Researcher: The target is a Zona occludens toxin N-terminal domain-containing protein from Bacillota: MSKGYAISIYFGVPGSGKTTFAAYLAKRDLKKKKRVWSNVPITGTYQLDPQTDIGNYMICDGRVIIDEAGIEYNNRNFKNFSDKQNYFYKYHRHNQLDIDIFSQGYDDMDKKLRILAQKLYVVKKSLIPFFVVRKSIKKRVGINEVTKEIIDEYYFVPFSSKYIFAPTLWKMFNTYSRRELPQKDWSVW

The starting nanobody, numbered sequentially along its chain, is: QVQLQESGGGLVQAGGSLRLSCAASGNTSGIFYSGWYRQAPGKERELVAGIFRDGTIKYADSVKGRFTISRDNAKNTVYLQMNSLKPEDTAVYYCAVLVLSEDDEYEYTPYWGQGTQVTVSS

A model of the two together, with the target as the first chain:
């Protein structure tokens, strides 16, 4: 019961339902009267800026949701954790926190966060309409079939799928955000 | 906790019809979604048709107008009427259901049938 605190990483491509799954985790904890922080705009969560808030403010007894894409928009130097930030992630259990990190791919993820994570997942749209599925994955030693070299392989854990009905969660977040960039008066040939 | 029994598959000539049935037994009161899927050799499993508890129906584009999904709630059975069959429809057809968790209104457990072979000869 008190041993449930973990750093979890959820991998998924754009459109995979990552934000839907983040909203599920938030809603579940909010129903239990737990606090949820998020750098993704999810209804009912505290607005978190991972660059400025982690390591500098008390965050405890709850859940922290971090989308790595949101971090890149705010600061390209996030890769270099401060000592305070490193302490926060390493000792998250002392603060009774679950930390969920959403990323597009394993190779794109910050290596420090990968080492700290206890749980790895893939999130994707399921074959069943309107459902998002989360599957557990683990790392093993594998062989590249073309080169015959030893590589890291990831495999799905049997019977680990969790199916979430997405439509009940869509009202909690905005699916149509875009990055603000300067406008240009485009010339026509 | 839910067991599925498919029936109705077989060999049929192109242009013919088959009706598949999927009878659910066990703890069926939580079934939220029932669907038919198919898998041809060398291909990935794909949606054919699905029906939600509220009556919403979804079809794959390749079967619209030819296939009809329906259900009998009293018998906990879902049907797939397959008309104007083509050799491309040859596959193993699977029934699947999603059952709502009692503890979490957003979490569902899938159950799959063993599959029934449909073969459409030219």
């Amino acid at each position: 019961m008190s041993k449930g605190y973990a750093i979890s990483i959820y991998f998924g491509v754009p459109g995979s339902g990552k934000t839907t799954f983040a909203a599920y985790l938030a809603k579940r904890d909010l129903k239990k009267k737990k606090r949820v922080w998020s750098n993704v705009p999810i209804t009912g969560t505290y607005q978190l800026d991972p660059q400025t808030d982690i390591g500098n403010y008390m965050i405890c007894d709850g859940r922290v949701i971090i989308d790595e894409a949101g971090i890149e928009y705010n600061n390209r130097n996030f890769k270099n954790f401060s000592d305070k930030q490193n302490y926060f992630y390493k000792y998250h259990r002392h603060n009774q926190l679950d930390i969920d990190i959403f990323s597009q791919g394993y190779d794109d993820m910050d290596k420090k966060l990968r080492i700290l994570a206890q749980k790895l997942y893939v999130v994707k749209k399921s074959l069943i309409p309107f459902f998002v599925v989360r599957k557990s994955i683990k790392k093993r030693v594998g062989i590249n079939e073309v080169t015959k070299e030893i590589i890291d392989e990831y495999y799905f854990v049997p019977f680990s799928s969790k199916y979430i009905f997405a439509p009940t969660l869509w009202k909690m977040f905005n699916t149509y955000s875009r990055r603000e960039l300067p406008q240009k008066d485009w010339s026509v040939w | 906790q839910v067991q599925l029994q498919e029936s109705g598959g077989g060999l049929v000539q192109a242009g013919g019809s088959l009706r598949l049935s999927c009878a659910a037994s066990g703890n069926t009161s939580g079934i939220f979604y029932s669907g038919w899927y198919r898998q041809a050799p060398g291909k990935e499993r794909e949606l054919v048709a699905g029906i939600f508890r509220d009556g919403t129906i979804k079809y794959a584009d390749s079967v619209k107008g030819r296939f009809t999904i329906s259900r009998d709630n009293a018998k906990n059975t879902v049907y797939l009427q397959m008309n104007s069959l083509k050799p491309e429809d040859t596959a193993v057809y699977y029934c699947a259901v999603l059952v709502l968790s009692e503890d979490d209104e957003y979490e569902y457990t899938p159950y799959w049938g063993q599959g029934t072979q449909v073969t459409v000869s030219s």

Modeller: All structures here are computed, and each effect on binding reflects a calculated interface score rather than a measurement.

Researcher: What does Tyr108→Ile do in the binder's CDR3?

Modeller: The modelled interface deteriorates sharply. Tyr108 lies against the target's Phe131 and Phe165, and its backbone hydrogen-bonds to that of target Tyr163. With isoleucine, the binder cannot be placed reliably, so there are no new contacts to compare. A side chain branched so close to the backbone may fit poorly here.

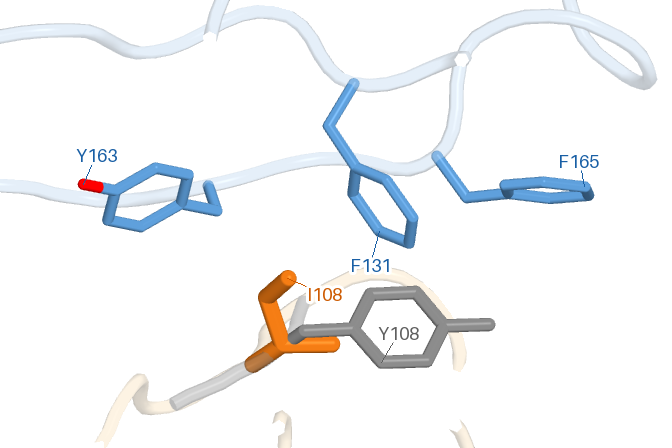
Tyr108→Ile near Phe131, Tyr163 and Phe165, with the old side chain gray, the new one orange and target residues blue. Throughout, dashed lines are the polar contacts of just the one model drawn; the text follows the consensus of the predictions, so the two can differ.

Researcher: And Tyr106→Trp, in the same loop?

Modeller: It ranks lower than the baseline, still the starting design. Tryptophan keeps tyrosine's contacts with the target's helical Tyr24 and Lys27 and reaches Thr168, but loses a hydrogen bond to Lys27. The bulkier ring may be awkward against this helix.

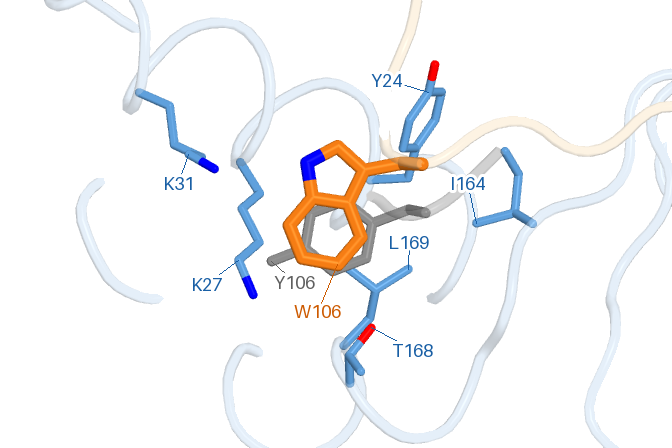
Tyr106→Trp with target Tyr24, Lys27 and Thr168.

Researcher: What about Lys58→Tyr in CDR2?

Modeller: That variant is inferior by the score. Both side chains rest against Pro129 and Phe130 in a target loop, and binder Glu107 gains contact with target Ile164. The contacts don't explain the decline.

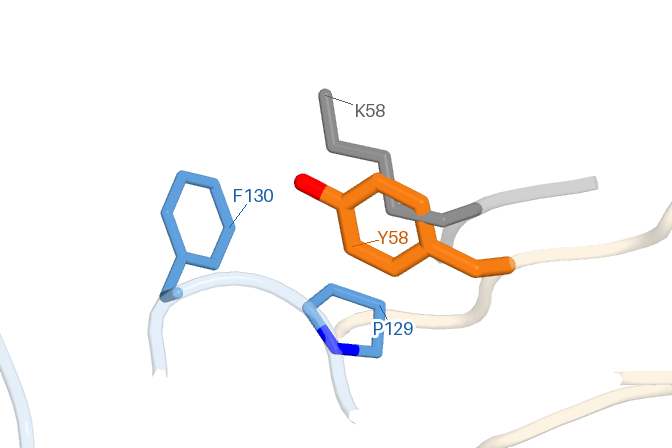
Lys58→Tyr beside target Pro129 and Phe130.

Researcher: How does Ser101→Asp in CDR3 fare?

Modeller: The modelled interaction gets stronger. Serine has no consistent partner, whereas aspartate forms a salt bridge with target Lys162, a plausible source of the gain. Nearby contacts rearrange: binder Glu107 moves from Lys162 to hydrogen-bond with target Tyr24, and binder Tyr106 gains a hydrogen bond to target Lys31. Asp101 joins the baseline.

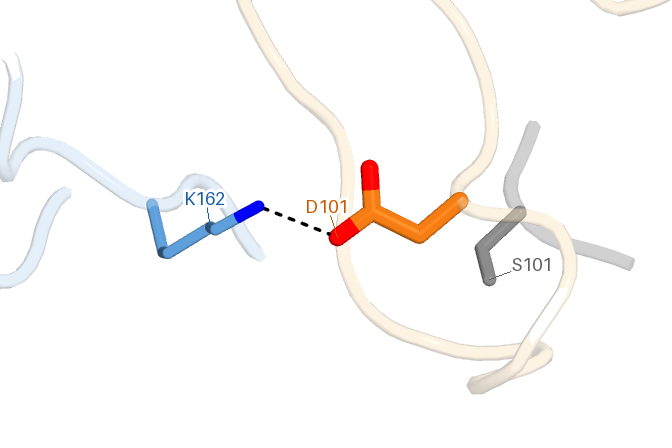
Ser101→Asp with target Lys162.

Researcher: What happens with Phe52→Tyr in CDR2?

Modeller: The modelled interface improves. The ring still meets the target's Pro129 and Phe130, now touches Phe131 too, and hydrogen-bonds to the backbone of Pro129, though binder Tyr33 loses contact with that proline. The added hydroxyl probably helps by giving an exposed carbonyl a partner while preserving the aromatic surface. Tyr52 is carried forward alongside Asp101.

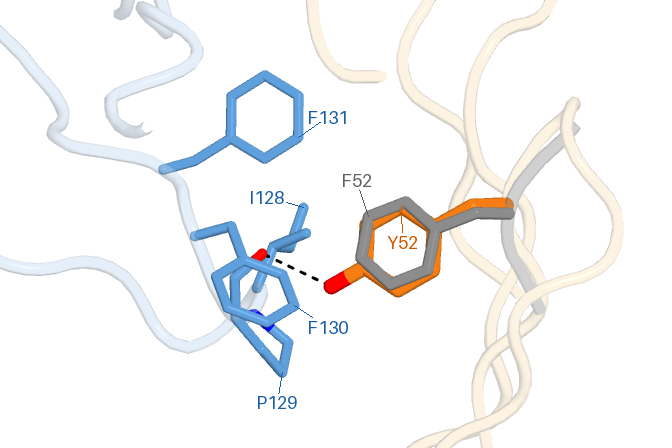
Phe52→Tyr among target Pro129, Phe130 and Phe131.

Researcher: And Thr109→Gln in CDR3?

Modeller: It is predicted to be very damaging. In the baseline, threonine hydrogen-bonds to target Lys162, while glutamine only grazes that lysine and Ser161. Binder Asp104 also loses its hydrogen bond to target Tyr24, and binder Glu107 its salt bridges with target Arg28 and Arg134. The longer side chain may miss the geometry that a short hydroxyl provides, unsettling the loop.

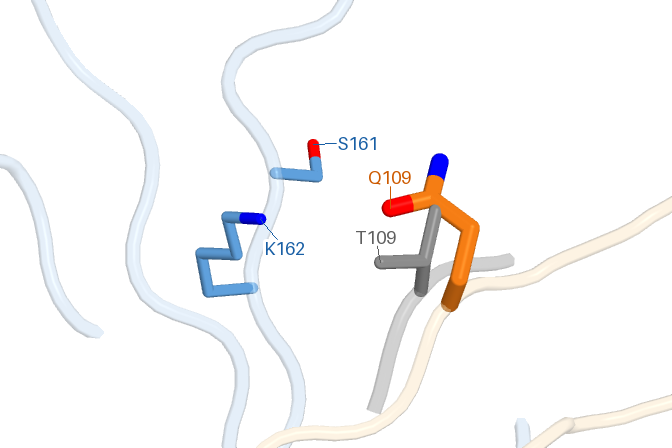
Thr109→Gln near target Ser161 and Lys162.

Researcher: What does Tyr106→Met do?

Modeller: It ranks about level with the baseline, which keeps tyrosine. Methionine holds the contacts with the target's Tyr24 and Lys27, and trades those with Lys31, including a hydrogen bond, for one with Leu169. Neither a ring nor a hydroxyl seems essential, so tryptophan's trouble may well be its size or rigidity.

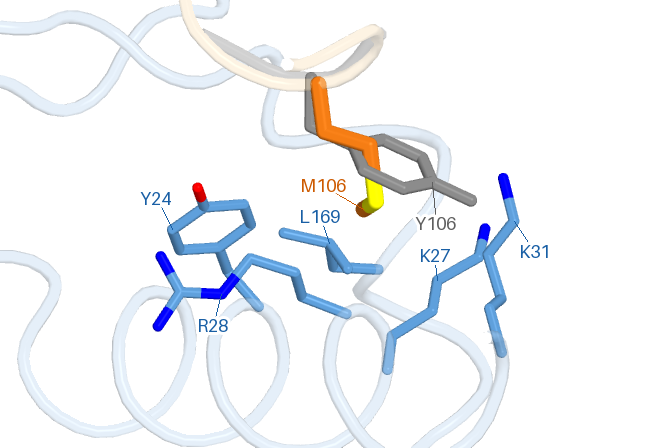
Tyr106→Met with target Tyr24, Lys27, Lys31 and Leu169.

Researcher: How about Phe32→Met/Glu107→Val, in CDR1 and CDR3?

Modeller: The modelled interaction gets much weaker. Phe32 touches the target's Phe131 and Phe165, but methionine reaches only Phe165. Valine contacts target Tyr24 and Lys162 without glutamate's hydrogen bond to Tyr24 or its two arginine salt bridges. Binder Asp101 and Thr109 both lose their bonds to Lys162. Reduced aromatic contact and the disruption around that lysine could both matter, and neither swap can be singled out.

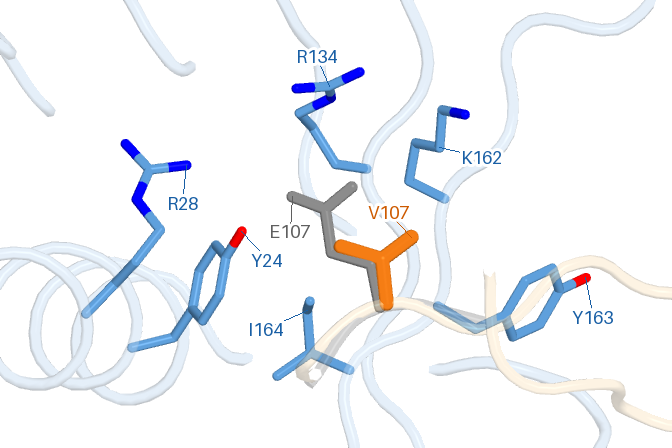
Glu107→Val with target Tyr24, Arg28, Arg134 and Lys162.

Researcher: And Tyr33→Lys/Tyr108→Asn, also in CDR1 and CDR3?

Modeller: That pair ranks far lower, and the prediction settles on no trustworthy complex. In the baseline, Tyr33 leans on target Ile128, and Tyr108 on target Phe131 and Tyr163. A charged and a small polar side chain are probably poor replacements against such hydrophobic partners, though their separate effects are unknown.

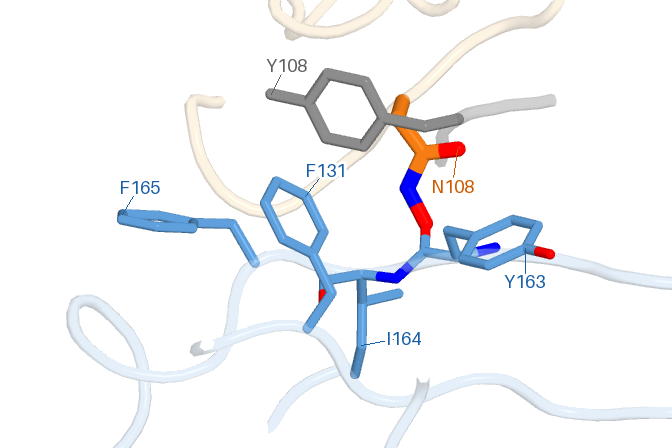
Tyr108→Asn near target Phe131, Tyr163 and Phe165.

Researcher: What comes of Tyr52→Val/Glu107→Phe?

Modeller: The modelled interface deteriorates. Valine keeps only target Phe130, giving up Phe131 and Pro129 with its backbone hydrogen bond. Phenylalanine exchanges glutamate's polar bonds for contact with the target's Phe21, Tyr24, Lys162 and Ile164. Binder Tyr37 and Thr109 also lose their hydrogen bonds, to target Leu127 and Lys162. The new hydrophobic contacts apparently don't cover these losses, but either swap could be responsible.

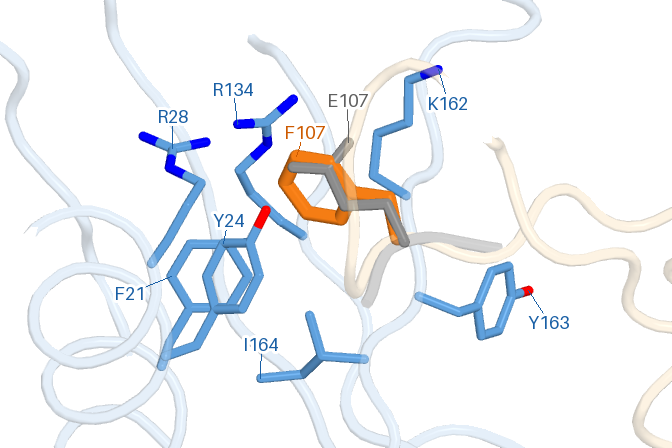
Glu107→Phe among target Phe21, Tyr24, Lys162 and Ile164.

Researcher: What about Glu107→Leu/Pro110→Asp, both in CDR3?

Modeller: Together they are predicted to be advantageous. Leucine sits against the target's Tyr24 and Lys162, forgoing glutamate's hydrogen bond and salt bridges. Proline touches target Ser161 and Tyr163; aspartate stays with Tyr163 and adds a hydrogen bond to it. Binder Tyr106 loses contact with target Lys31, but the bonds to Lys162 survive, unlike in the other pairs that replace Glu107. That and the new hydrogen bond may explain the result, though the credit can't be divided. Both swaps enter the baseline.

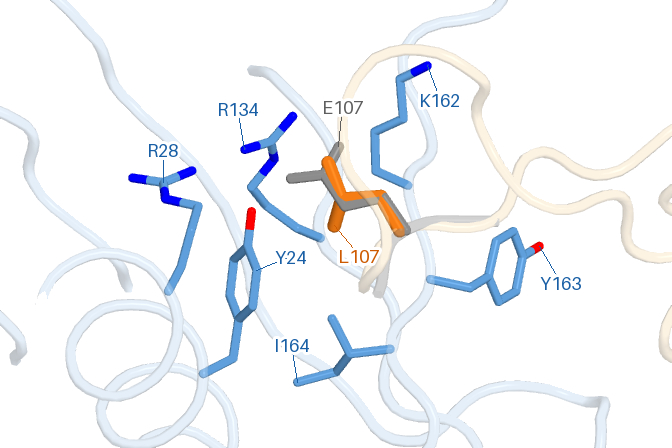
Glu107→Leu with target Tyr24, Arg28, Arg134 and Lys162.

Researcher: How does Tyr108→Leu compare?

Modeller: It is predicted to be tolerated, with no real gain, so tyrosine stays. Leucine preserves the contacts with the target's Phe131 and Tyr163, and the backbone hydrogen bond to Tyr163. A hydrophobic side chain of suitable shape seems sufficient. The contrast with isoleucine could reflect where each branches, although that swap is made in the starting design.

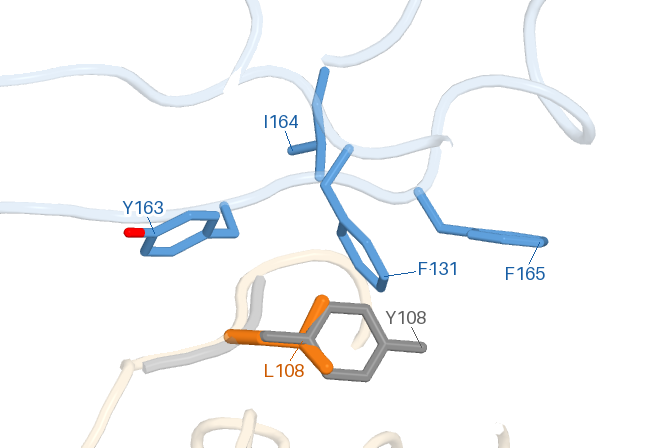
Tyr108→Leu beside target Phe131 and Tyr163.

Researcher: And Thr109→Ser?

Modeller: The ranking is essentially unchanged, and the baseline keeps threonine. Serine makes the same hydrogen bond to target Lys162. Taken with the glutamine result, this suggests that a hydroxyl close to the backbone matters, while threonine's methyl group is dispensable.

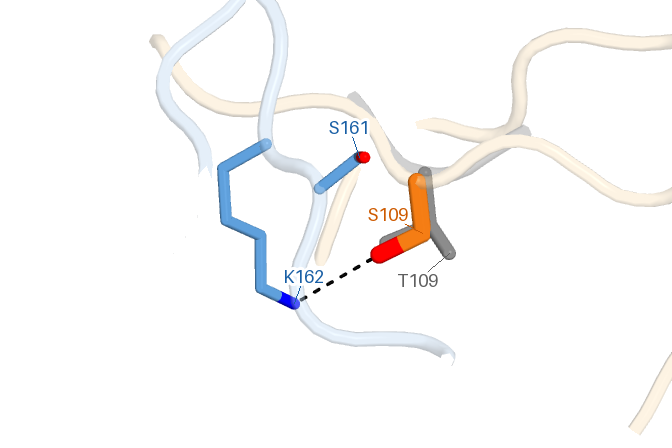
Thr109→Ser with target Ser161 and Lys162.

Researcher: What does Leu107→Phe/Tyr108→Glu do?

Modeller: It is far inferior by the score. Phenylalanine keeps leucine's contact with target Tyr24 but not with Lys162. Glutamate still touches target Phe131 and keeps the backbone hydrogen bond to Tyr163, yet no longer nestles against that tyrosine. Binder Tyr106 also loses the target's Lys27 and Arg28. A charge on the aromatic patch may be costly, as may a ring at 107; the pair doesn't separate them.

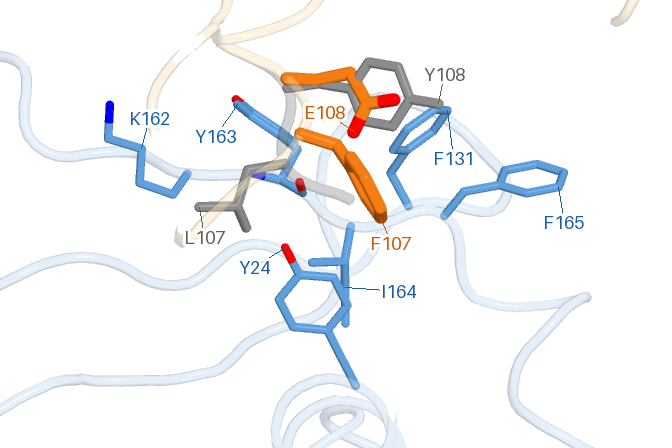
Leu107→Phe/Tyr108→Glu with target Tyr24, Phe131, Lys162 and Tyr163.

Researcher: And Leu98→Phe/Glu105→Asp in CDR3?

Modeller: The modelled interaction weakens greatly. Phenylalanine meets the same target residues as leucine, Ile128, Phe131 and Tyr163, and aspartate keeps glutamate's salt bridge with target Lys31. However, the binder's framework Tyr37 shifts toward Ile128, losing its contact and backbone hydrogen bond with target Leu127. The larger ring might displace that target loop, but the shorter acid at 105 could contribute too.

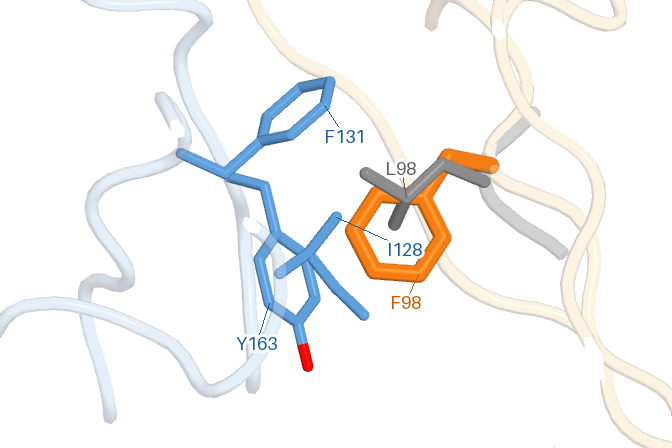
Leu98→Phe among target Ile128, Phe131 and Tyr163.

Researcher: Which design comes out best overall?

Modeller: The one carrying Phe52→Tyr/Ser101→Asp/Glu107→Leu/Pro110→Asp. It ranks far higher than the start and has a confidently predicted interface. Its sequence is: QVQLQESGGGLVQAGGSLRLSCAASGNTSGIFYSGWYRQAPGKERELVAGIYRDGTIKYADSVKGRFTISRDNAKNTVYLQMNSLKPEDTAVYYCAVLVLDEDDEYLYTDYWGQGTQVTVSS

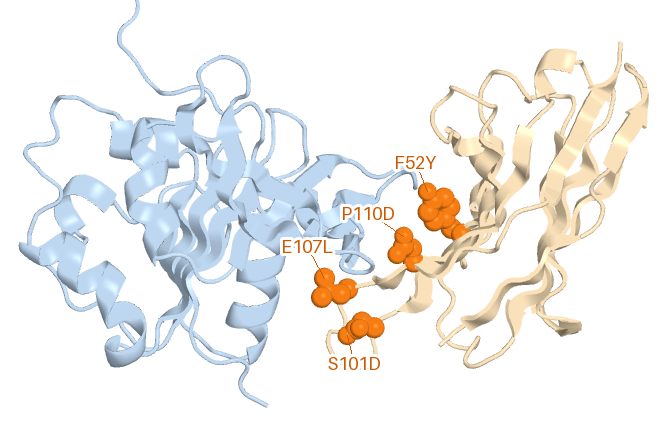
The final complex, with the target pale blue, the binder pale orange and side chains that differ from the start as orange spheres.

Researcher: What does this target want from a binder?

Modeller: The predictions favor hydrophobic cover for the target's Leu127 to Phe131 stretch and its neighbouring Tyr163 and Phe165. Binder Phe32, Tyr33, Leu98 and Tyr108 supply much of it, and leucine also serves at 108. Tyrosines at 37 and 52 add hydrogen bonds to the target loop's backbone, and Lys58 fares better than tyrosine beside Phe130.

Around target Lys162, they favor an aspartate at binder position 101 and a short hydroxyl at 109. Leu107 and Asp110 are favored as a pair, the latter hydrogen-bonding to target Tyr163. Along the target's helix, binder Asp104 and Glu105 pair with Arg28 and Lys31, while tyrosine or methionine at 106 lies against Tyr24 and Lys27.

They disfavor isoleucine at 108, glutamine at 109 and tryptophan at 106. On the less certain evidence of paired swaps, they also argue against polar or charged side chains at 33 and 108, smaller ones at 32 and 52, and phenylalanine at 98 or 107.